# Fitting a nanobody to an acidic helix of Ribonuclease Z

An acidic surface is awkward to cover: its carboxylates give up water as a binder approaches and need polar partners in return, while the greasy side chains between them suit nonpolar company. This site on Flavobacterium Ribonuclease Z, mostly helical, mixes both kinds of residue. The binder is a nanobody, whose three variable loops are called CDRs. All structures and binding effects here come from computation, and none from measurement.

Target sequence: MKVEAHGHTNILKDTQGDLTAFIMKVSHEHKSFSDKNLVVDLSAHQSLTKKHLIEFTPLCRMHSKGKKSFVIVCENVNFTEMPKELVVVPTRQEALDLIEMDEIERDLGF

Starting nanobody: QVQLQESGGGLVQAGGSLRLSCAASGSLDDIWYMGWYRQAPGKQRELVAVIGRRFTIYADSVKGRFTISRDNAKNTVYLQMDSLRPEDTAVYYCNAVLRSDRDPKYWGQGTQVTVSS

Structure prediction before any mutation:
């Protein structure tokens, strides 16, 4: 797992190709990440499906309790099939732009 | 440090339009977002609109009537106010929030907008 700090956001990239192990590792270490927004970068993965992405739902719920953003970067999925609570965007730049909007809304009291 | 100067306020009849301007100077690269607030007599200051790098936010009471925009070459943020109503009467304040220090918000001195019925 590769971790990149980007201001108030950590970008987590799976380097091993085992999403279940990746989710378990992030979940186990979540206290280390709970004070920042998270981007889960799956852009190196090909052929991911809804079934793969919904495994992130418990982690997303745990992170959202701290009022920090959780965004998945993944291309080539059917975004309309995703549960409402999973935010999936095709690029890192879109994830960072969305997080900036979320942060400003929170600063304004929304 | 940022300094803000509002202009463009005045007296207008209901249904009319005004454009407010907010010229910014100082540490402009550090600005996270800018916005417009307003305060009517005896009321709390309330949000009108916000402009960030790639998005805008509007209070529900002004959606569809007001437009916030920015001219980066002039370091100026505008508030175009159309279809004005008497309840829009207030002092309008520009503000800015910095990326490096989000607690001190920077404010202009305000510009009066009066909408007559």
């Amino acid at each position: 797992m590769k971790v990149e700090a980007h201001g108030h956001t950590n970008i987590l990239k799976d380097t091993q190709g085992d999403l279940t192990a990746f989710i378990m590792k992030v979940s186990h270490e979540h206290k280390s990440f709970s004070d920042k927004n998270l981007v889960v970068d799956l852009s190196a993965h090909q052929s991911l499906t809804k079934k793969h992405l919904i495994e992130f739902t418990p982690l997303c719920r745990m992170h959202s309790k701290g009022k920090k953003s959780f965004v998945i970067v993944c291309e080539n999925v059917n975004f309309t099939e995703m549960p409402k609570e999973l935010v999936v965007v095709p690029t890192r730049q879109e994830a960072l732009d969305l997080i900036e909007m979320d942060e400003i809304e929170r600063d304004l009291g929304f | 440090q940022v300094q803000l100067q509002e202009s463009g306020g005045g007296l207008v009849q209901a249904g009319g339009s005004l454009r407010l301007s907010c010229a910014a100077s100082g540490s402009l690269d550090d600005i996270w977002y800018m916005g417009w607030y307003r305060q009517a007599p005896g009321k709390q200051r309330e949000l009108v609109a916000v402009i960030g790098r790639r998005f805008t936010i509007y209070a529900d009471s002004v959606k569809g009537r007001f437009t916030i925009s920015r001219d980066n070459a002039k370091n100026t943020v505008y508030l175009q106010m159309d279809s004005l109503r008497p309840e829009d009467t207030a002092v309008y304040y520009c503000n800015a929030v910095l990326r490096s220090d989000r607690d001190p918000k920077y404010w202009g001195q305000g510009t009066q907008v009066t909408v007559s019925s």

Numbering runs sequentially along each chain, without an antibody scheme. Each trial alters the nanobody and is compared with the parent sequence, the best design so far. Residues belong to the nanobody unless assigned to the target.

## Trial 1

Q: What does p.Trp32Phe do in CDR1?

A: Predicted affinity rises sharply. Tryptophan lies against target Glu103, Ile104 and Asp107; phenylalanine trades Asp107 for Glu100. Arg102 gains a salt bridge to target Asp107, so the smaller ring may make room for that pairing. This becomes the parent sequence.

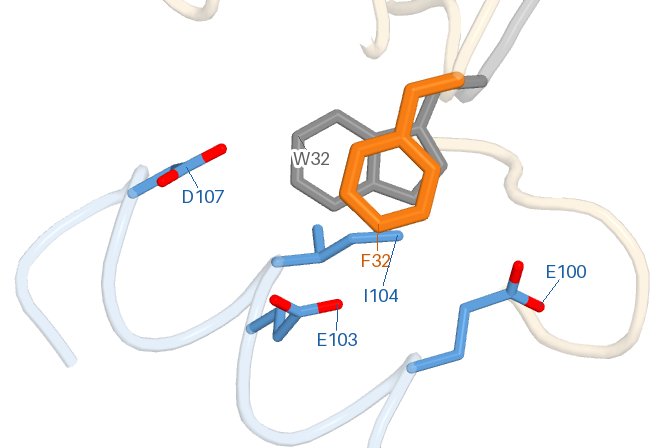
Close-up of p.Trp32Phe with target Glu100, Glu103, Ile104 and Asp107, showing the old side chain in gray, the new in orange and the target in blue. The close-ups each come from a single predicted structure, whose polar contacts are dashed; some don't hold up in repeat predictions, and the text doesn't count them.

## Trial 2

Q: How does p.Arg102Tyr fare in CDR3?

A: It is predicted to impair binding severely. Arginine bridges target Glu103 and Asp107, which neutral tyrosine cannot do, and the variant has no reliable modelled placement.

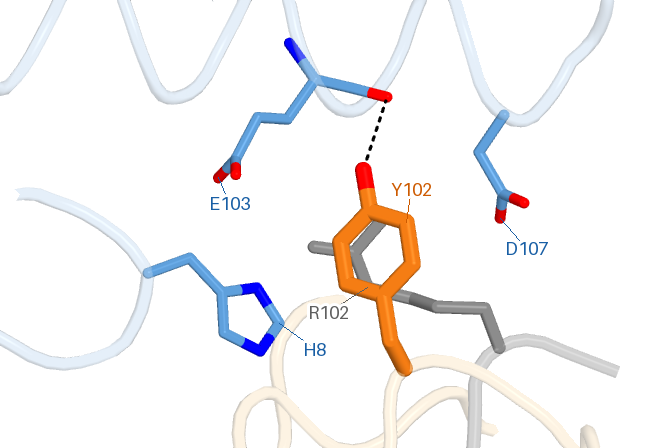
The p.Arg102Tyr substitution with target His8, Glu103 and Asp107.

## Trial 3

Q: What follows from p.Ile57Ser in CDR2?

A: A much weaker binder is expected. Isoleucine rests against target Phe110, whereas the serine variant cannot be positioned with confidence. Losing nonpolar bulk is a plausible cause.

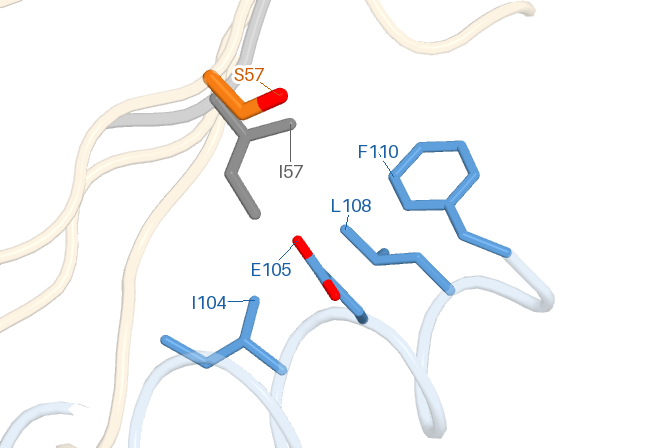
The p.Ile57Ser substitution with target Ile104, Glu105, Leu108 and Phe110.

## Trial 4

Q: What happens with p.Gly52Ala/p.Phe55Asn/p.Arg99Gln?

A: The combination is predicted to improve binding. In CDR2, Ala52 reaches target Glu100. Phe55 had covered target Glu100, Met101 and Ile104; Asn55 keeps Met101 and hydrogen-bonds to Glu100 and the backbone of Asp97. In CDR3, Gln99 gives up arginine's salt bridge to target Glu100 for a hydrogen bond to His8.

Arg54 also engages more of the helix, while contacts with target Leu108 and Phe110 disappear. The new polar network may outweigh those losses, though no single substitution can take the credit. All three enter the parent sequence.

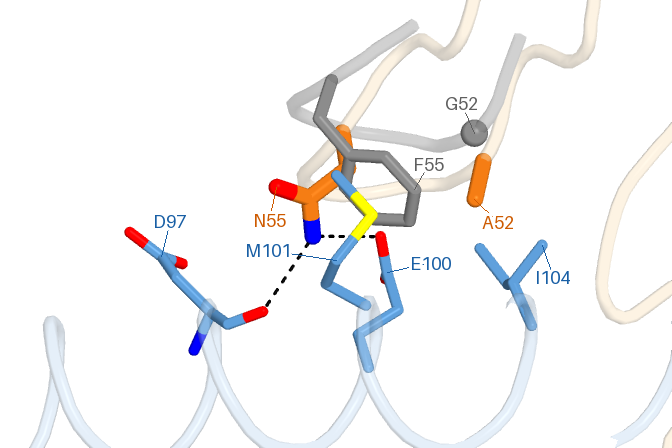
Substitutions p.Phe55Asn and p.Gly52Ala with target Asp97, Glu100, Met101 and Ile104.

## Trial 5

Q: What is the effect of p.Phe32Asn/p.Asn55Gly/p.Arg102Lys?

A: Predicted affinity falls steeply. Asn32 only grazes target Ile104, Gly55 loses asparagine's hydrogen bonds, and Lys102, although still positive, holds neither of arginine's salt bridges. Any of these losses could contribute.

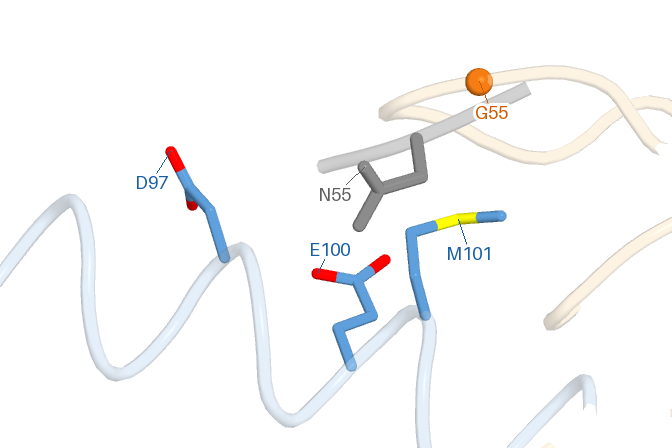
The p.Asn55Gly substitution with target Asp97, Glu100 and Met101.

## Trial 6

Q: How does p.Phe32Leu/p.Asn55Phe/p.Gln99Arg compare?

A: It is predicted to diminish binding. Leu32 loses target Glu103, Phe55 replaces hydrogen bonds with nonpolar contact, and Arg99 leaves target His8 for Glu100. Contacts with target Leu108 and Phe110 return, but apparently do not compensate.

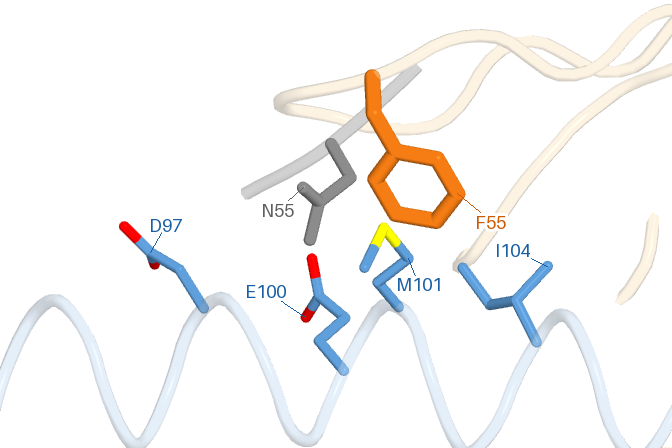
The p.Asn55Phe substitution with target Asp97, Glu100, Met101 and Ile104.

## Trial 7

Q: What does p.Val50Leu do in CDR2?

A: Predicted affinity is essentially unchanged. Longer leucine settles against target Ile104 and Leu108, which valine only brushes, but the extra contact brings no clear benefit. The parent sequence keeps valine.

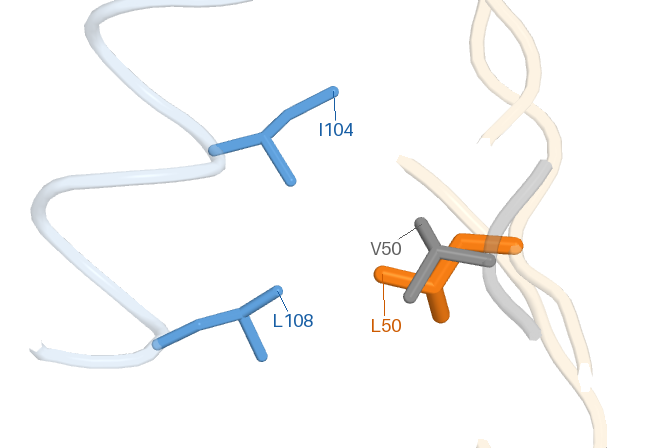
The p.Val50Leu substitution with target Ile104 and Leu108.

## Trial 8

Q: What comes of p.Tyr33Met in CDR1?

A: This is expected to be a far weaker binder. Methionine still touches target Ile104 but loses tyrosine's contact and hydrogen bond with Asp107. The hydroxyl-bearing ring probably suits that carboxylate better.

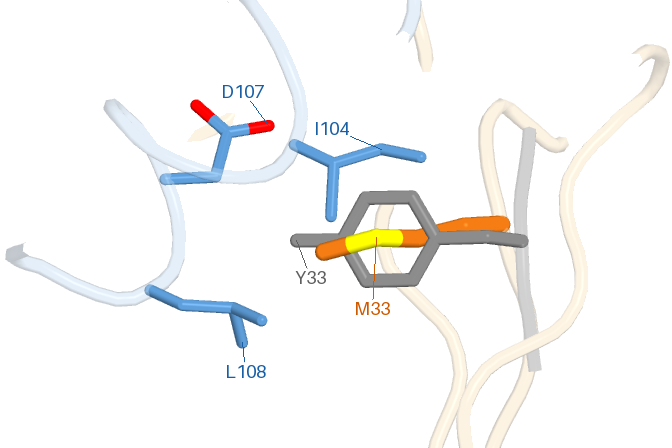
The p.Tyr33Met substitution with target Ile104, Asp107 and Leu108.

## Trial 9

Q: How does p.Tyr33Asp/p.Ile57Val/p.Arg102Lys fare?

A: Predicted affinity drops greatly. No dependable complex emerges, so explanations are tentative. Asp33 would bring negative charge toward target Asp107, Val57 shortens a side chain touching target Met101 and Ile104, and Lys102 lacks arginine's broad hydrogen-bonding group.

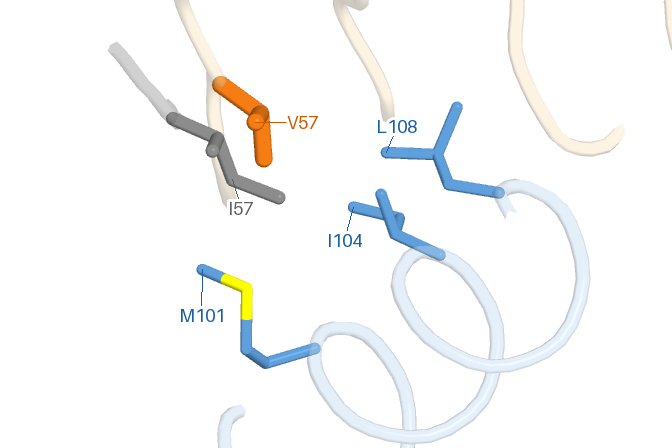
The p.Ile57Val substitution with target Met101, Ile104 and Leu108.

## Trial 10

Q: What follows from p.Tyr33Asp/p.Ala52Ile/p.Arg53Phe?

A: The set is predicted to impair binding heavily. Its placement is uncertain. Asp33 may repel target Asp107, and Ile52 may crowd target Glu100. Arg53 bonds to that glutamate through its backbone, so the effect of phenylalanine there is unclear.

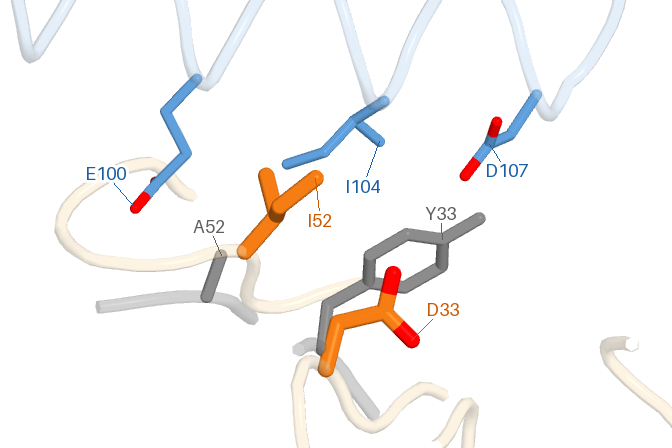
Substitutions p.Ala52Ile and p.Tyr33Asp, laid onto the earlier design's pose, with target Glu100, Ile104 and Asp107.

## Trial 11

Q: What happens with p.Asn55Tyr/p.Ile57Leu/p.Arg102Tyr?

A: A far weaker binder is expected. The model finds no trustworthy arrangement. Asparagine's bonding amide and arginine's charge are both removed, and Tyr102 was already unfavorable alone, so Leu57 cannot be judged separately.

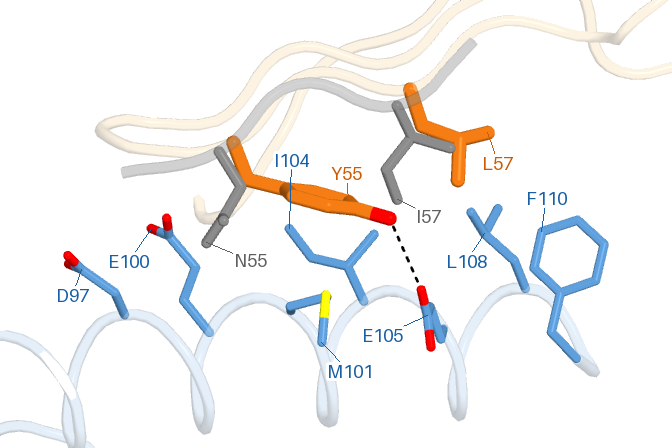
Substitutions p.Asn55Tyr and p.Ile57Leu with target Asp97, Glu100, Met101, Ile104 and Phe110.

## Trial 12

Q: What is the effect of p.Met34Val/p.Val50Leu/p.Gln99Asp?

A: Together they are predicted to boost binding. Position 34 in CDR1 has no lasting target contact before or after. Leu50 meets target Ile104, Asp99 makes a backbone hydrogen bond with target His8, and Arg102 now touches that histidine too. Phe32, Tyr33 and Ile57 each lose some contact.

Leu50 was neutral alone, which suggests a role for the other substitutions or the combination, but the contacts do not settle the cause. All three join the parent sequence.

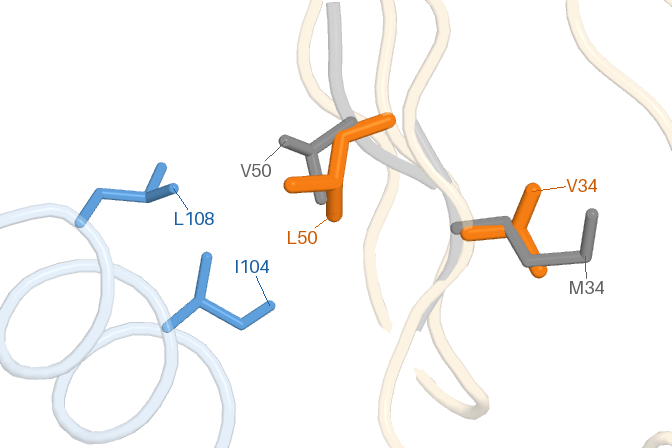
Substitutions p.Val50Leu and p.Met34Val with target Ile104 and Leu108.

## Trial 13

Q: What does p.Arg54Lys do in CDR2?

A: Predicted affinity falls. Lysine keeps the backbone hydrogen bond with target Glu100 but loses the salt bridge to Asp97, the hydrogen bond to Gln93 and contact with Leu96. Arginine's longer reach and forked tip seem to matter beyond charge.

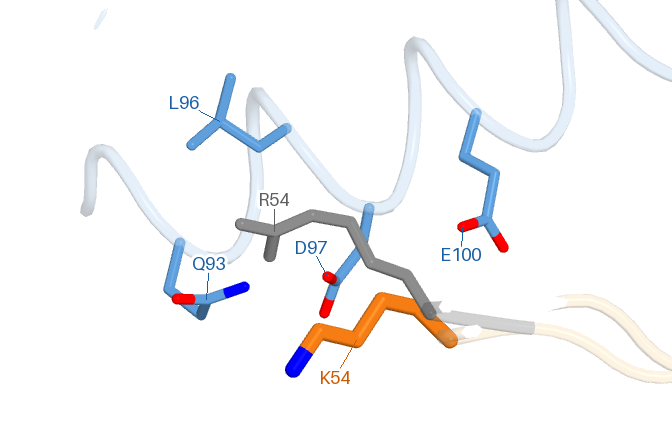
The p.Arg54Lys substitution with target Gln93, Leu96, Asp97 and Glu100.

## Trial 14

Q: How does p.Phe32Tyr compare?

A: It is predicted to diminish binding greatly. The added hydroxyl bonds to target Glu103, but the ring leaves Ile104 and meets Glu100. The new bond may come at the cost of a better nonpolar fit.

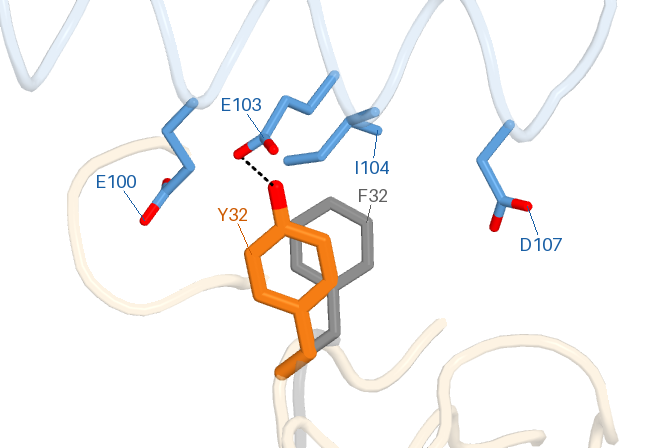
The p.Phe32Tyr substitution with target Glu100, Glu103, Ile104 and Asp107.

## Trial 15

Q: What comes of p.Tyr33Leu/p.Leu50Tyr/p.Asn55Ser?

A: Predicted affinity declines sharply. Leu33 exchanges the hydrogen bond to target Asp107 for contact with Ile104 and Leu108, and Tyr50 moves from target Ile104 to Phe110. Ser55 still bonds to target Glu100 but loses Asp97 and Met101. The added nonpolar contacts seem a poor trade.

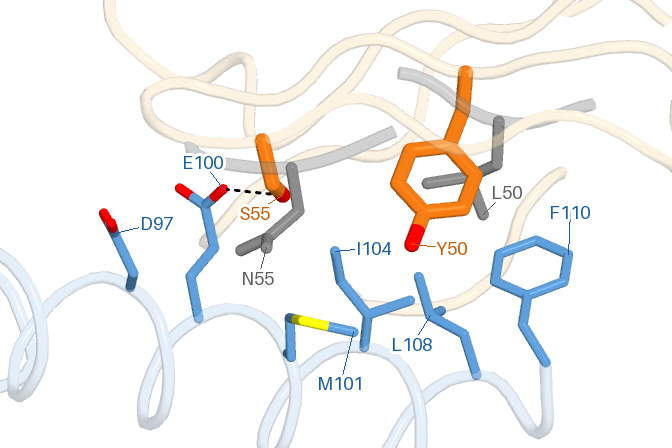
Substitutions p.Asn55Ser and p.Leu50Tyr with target Asp97, Glu100, Met101, Ile104, Leu108 and Phe110.

## Trial 16

Q: What does p.Asn55Phe do by itself?

A: It is predicted to impair binding markedly. The ring covers target Glu100, Met101 and Ile104 but makes none of asparagine's hydrogen bonds, and neighboring Ala52 and Arg54 lose contacts. This isolates the value of Asn55, which probably helps seat the whole loop.

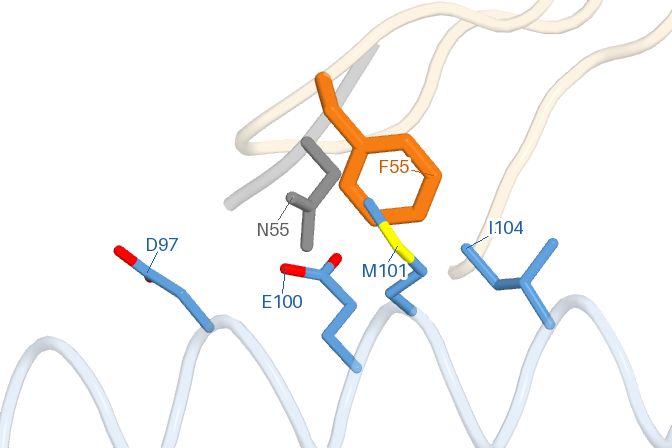
The p.Asn55Phe substitution with target Asp97, Glu100, Met101 and Ile104.

## Trial 17

Q: How does p.Tyr33Val/p.Leu50Phe/p.Arg54Leu fare?

A: The variant is expected to be a much weaker binder. Its position on the target is unresolved. Val33 and Leu54 cannot supply the side-chain bonds to target Asp107, Asp97 and Gln93, a likely cost, while the effect of bulkier Phe50 is unknown.

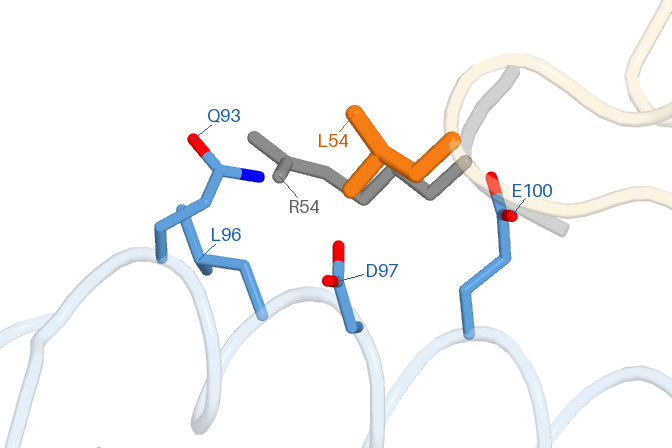
The p.Arg54Leu substitution with target Gln93, Leu96, Asp97 and Glu100.

## The resulting design

The best design comes from trial 12 and carries p.Trp32Phe/p.Met34Val/p.Val50Leu/p.Gly52Ala/p.Phe55Asn/p.Arg99Asp. Its predicted affinity is far above that of the start, and its interface is modelled with confidence.

Final nanobody: QVQLQESGGGLVQAGGSLRLSCAASGSLDDIFYVGWYRQAPGKQRELVALIARRNTIYADSVKGRFTISRDNAKNTVYLQMDSLRPEDTAVYYCNAVLDSDRDPKYWGQGTQVTVSS

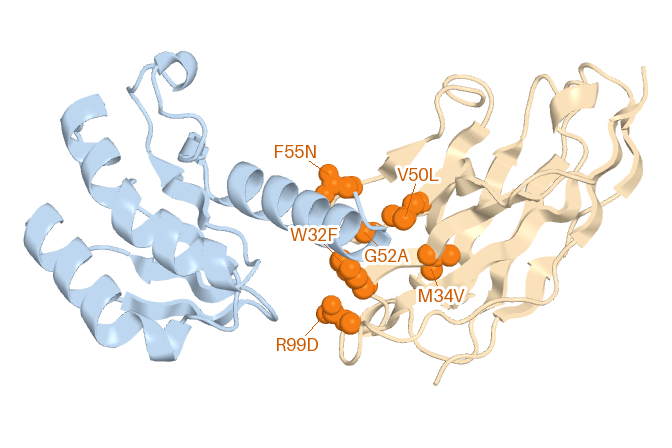
The whole final complex, with the target pale blue, the binder pale orange and side chains that differ from the start as orange spheres.

## What this target wants

The predictions favor well-placed polar partners for the helix's acids. In CDR2, these are arginine at 54 for target Asp97 and Gln93, and asparagine at 55 for target Glu100 and the Asp97 backbone. Tyr33 hydrogen-bonds to target Asp107, while Arg102 and Lys105 in CDR3 pair with target Glu103 and Asp107, respectively.

Nonpolar support comes from Phe32 against target Glu103 and Ile104, and from Ile57 against target Met101. Ala52, Leu50, Val34 and Asp99 belong to favorable combinations, without individual evidence of benefit.

The predictions argue against lysine at 54, tyrosine at 102, tryptophan or tyrosine at 32, and serine at 57. They also discourage giving up the hydrogen bonds at 33 or 55 for greasy contact, since extra coverage of target Leu108 and Phe110 does not make up for them in these designs.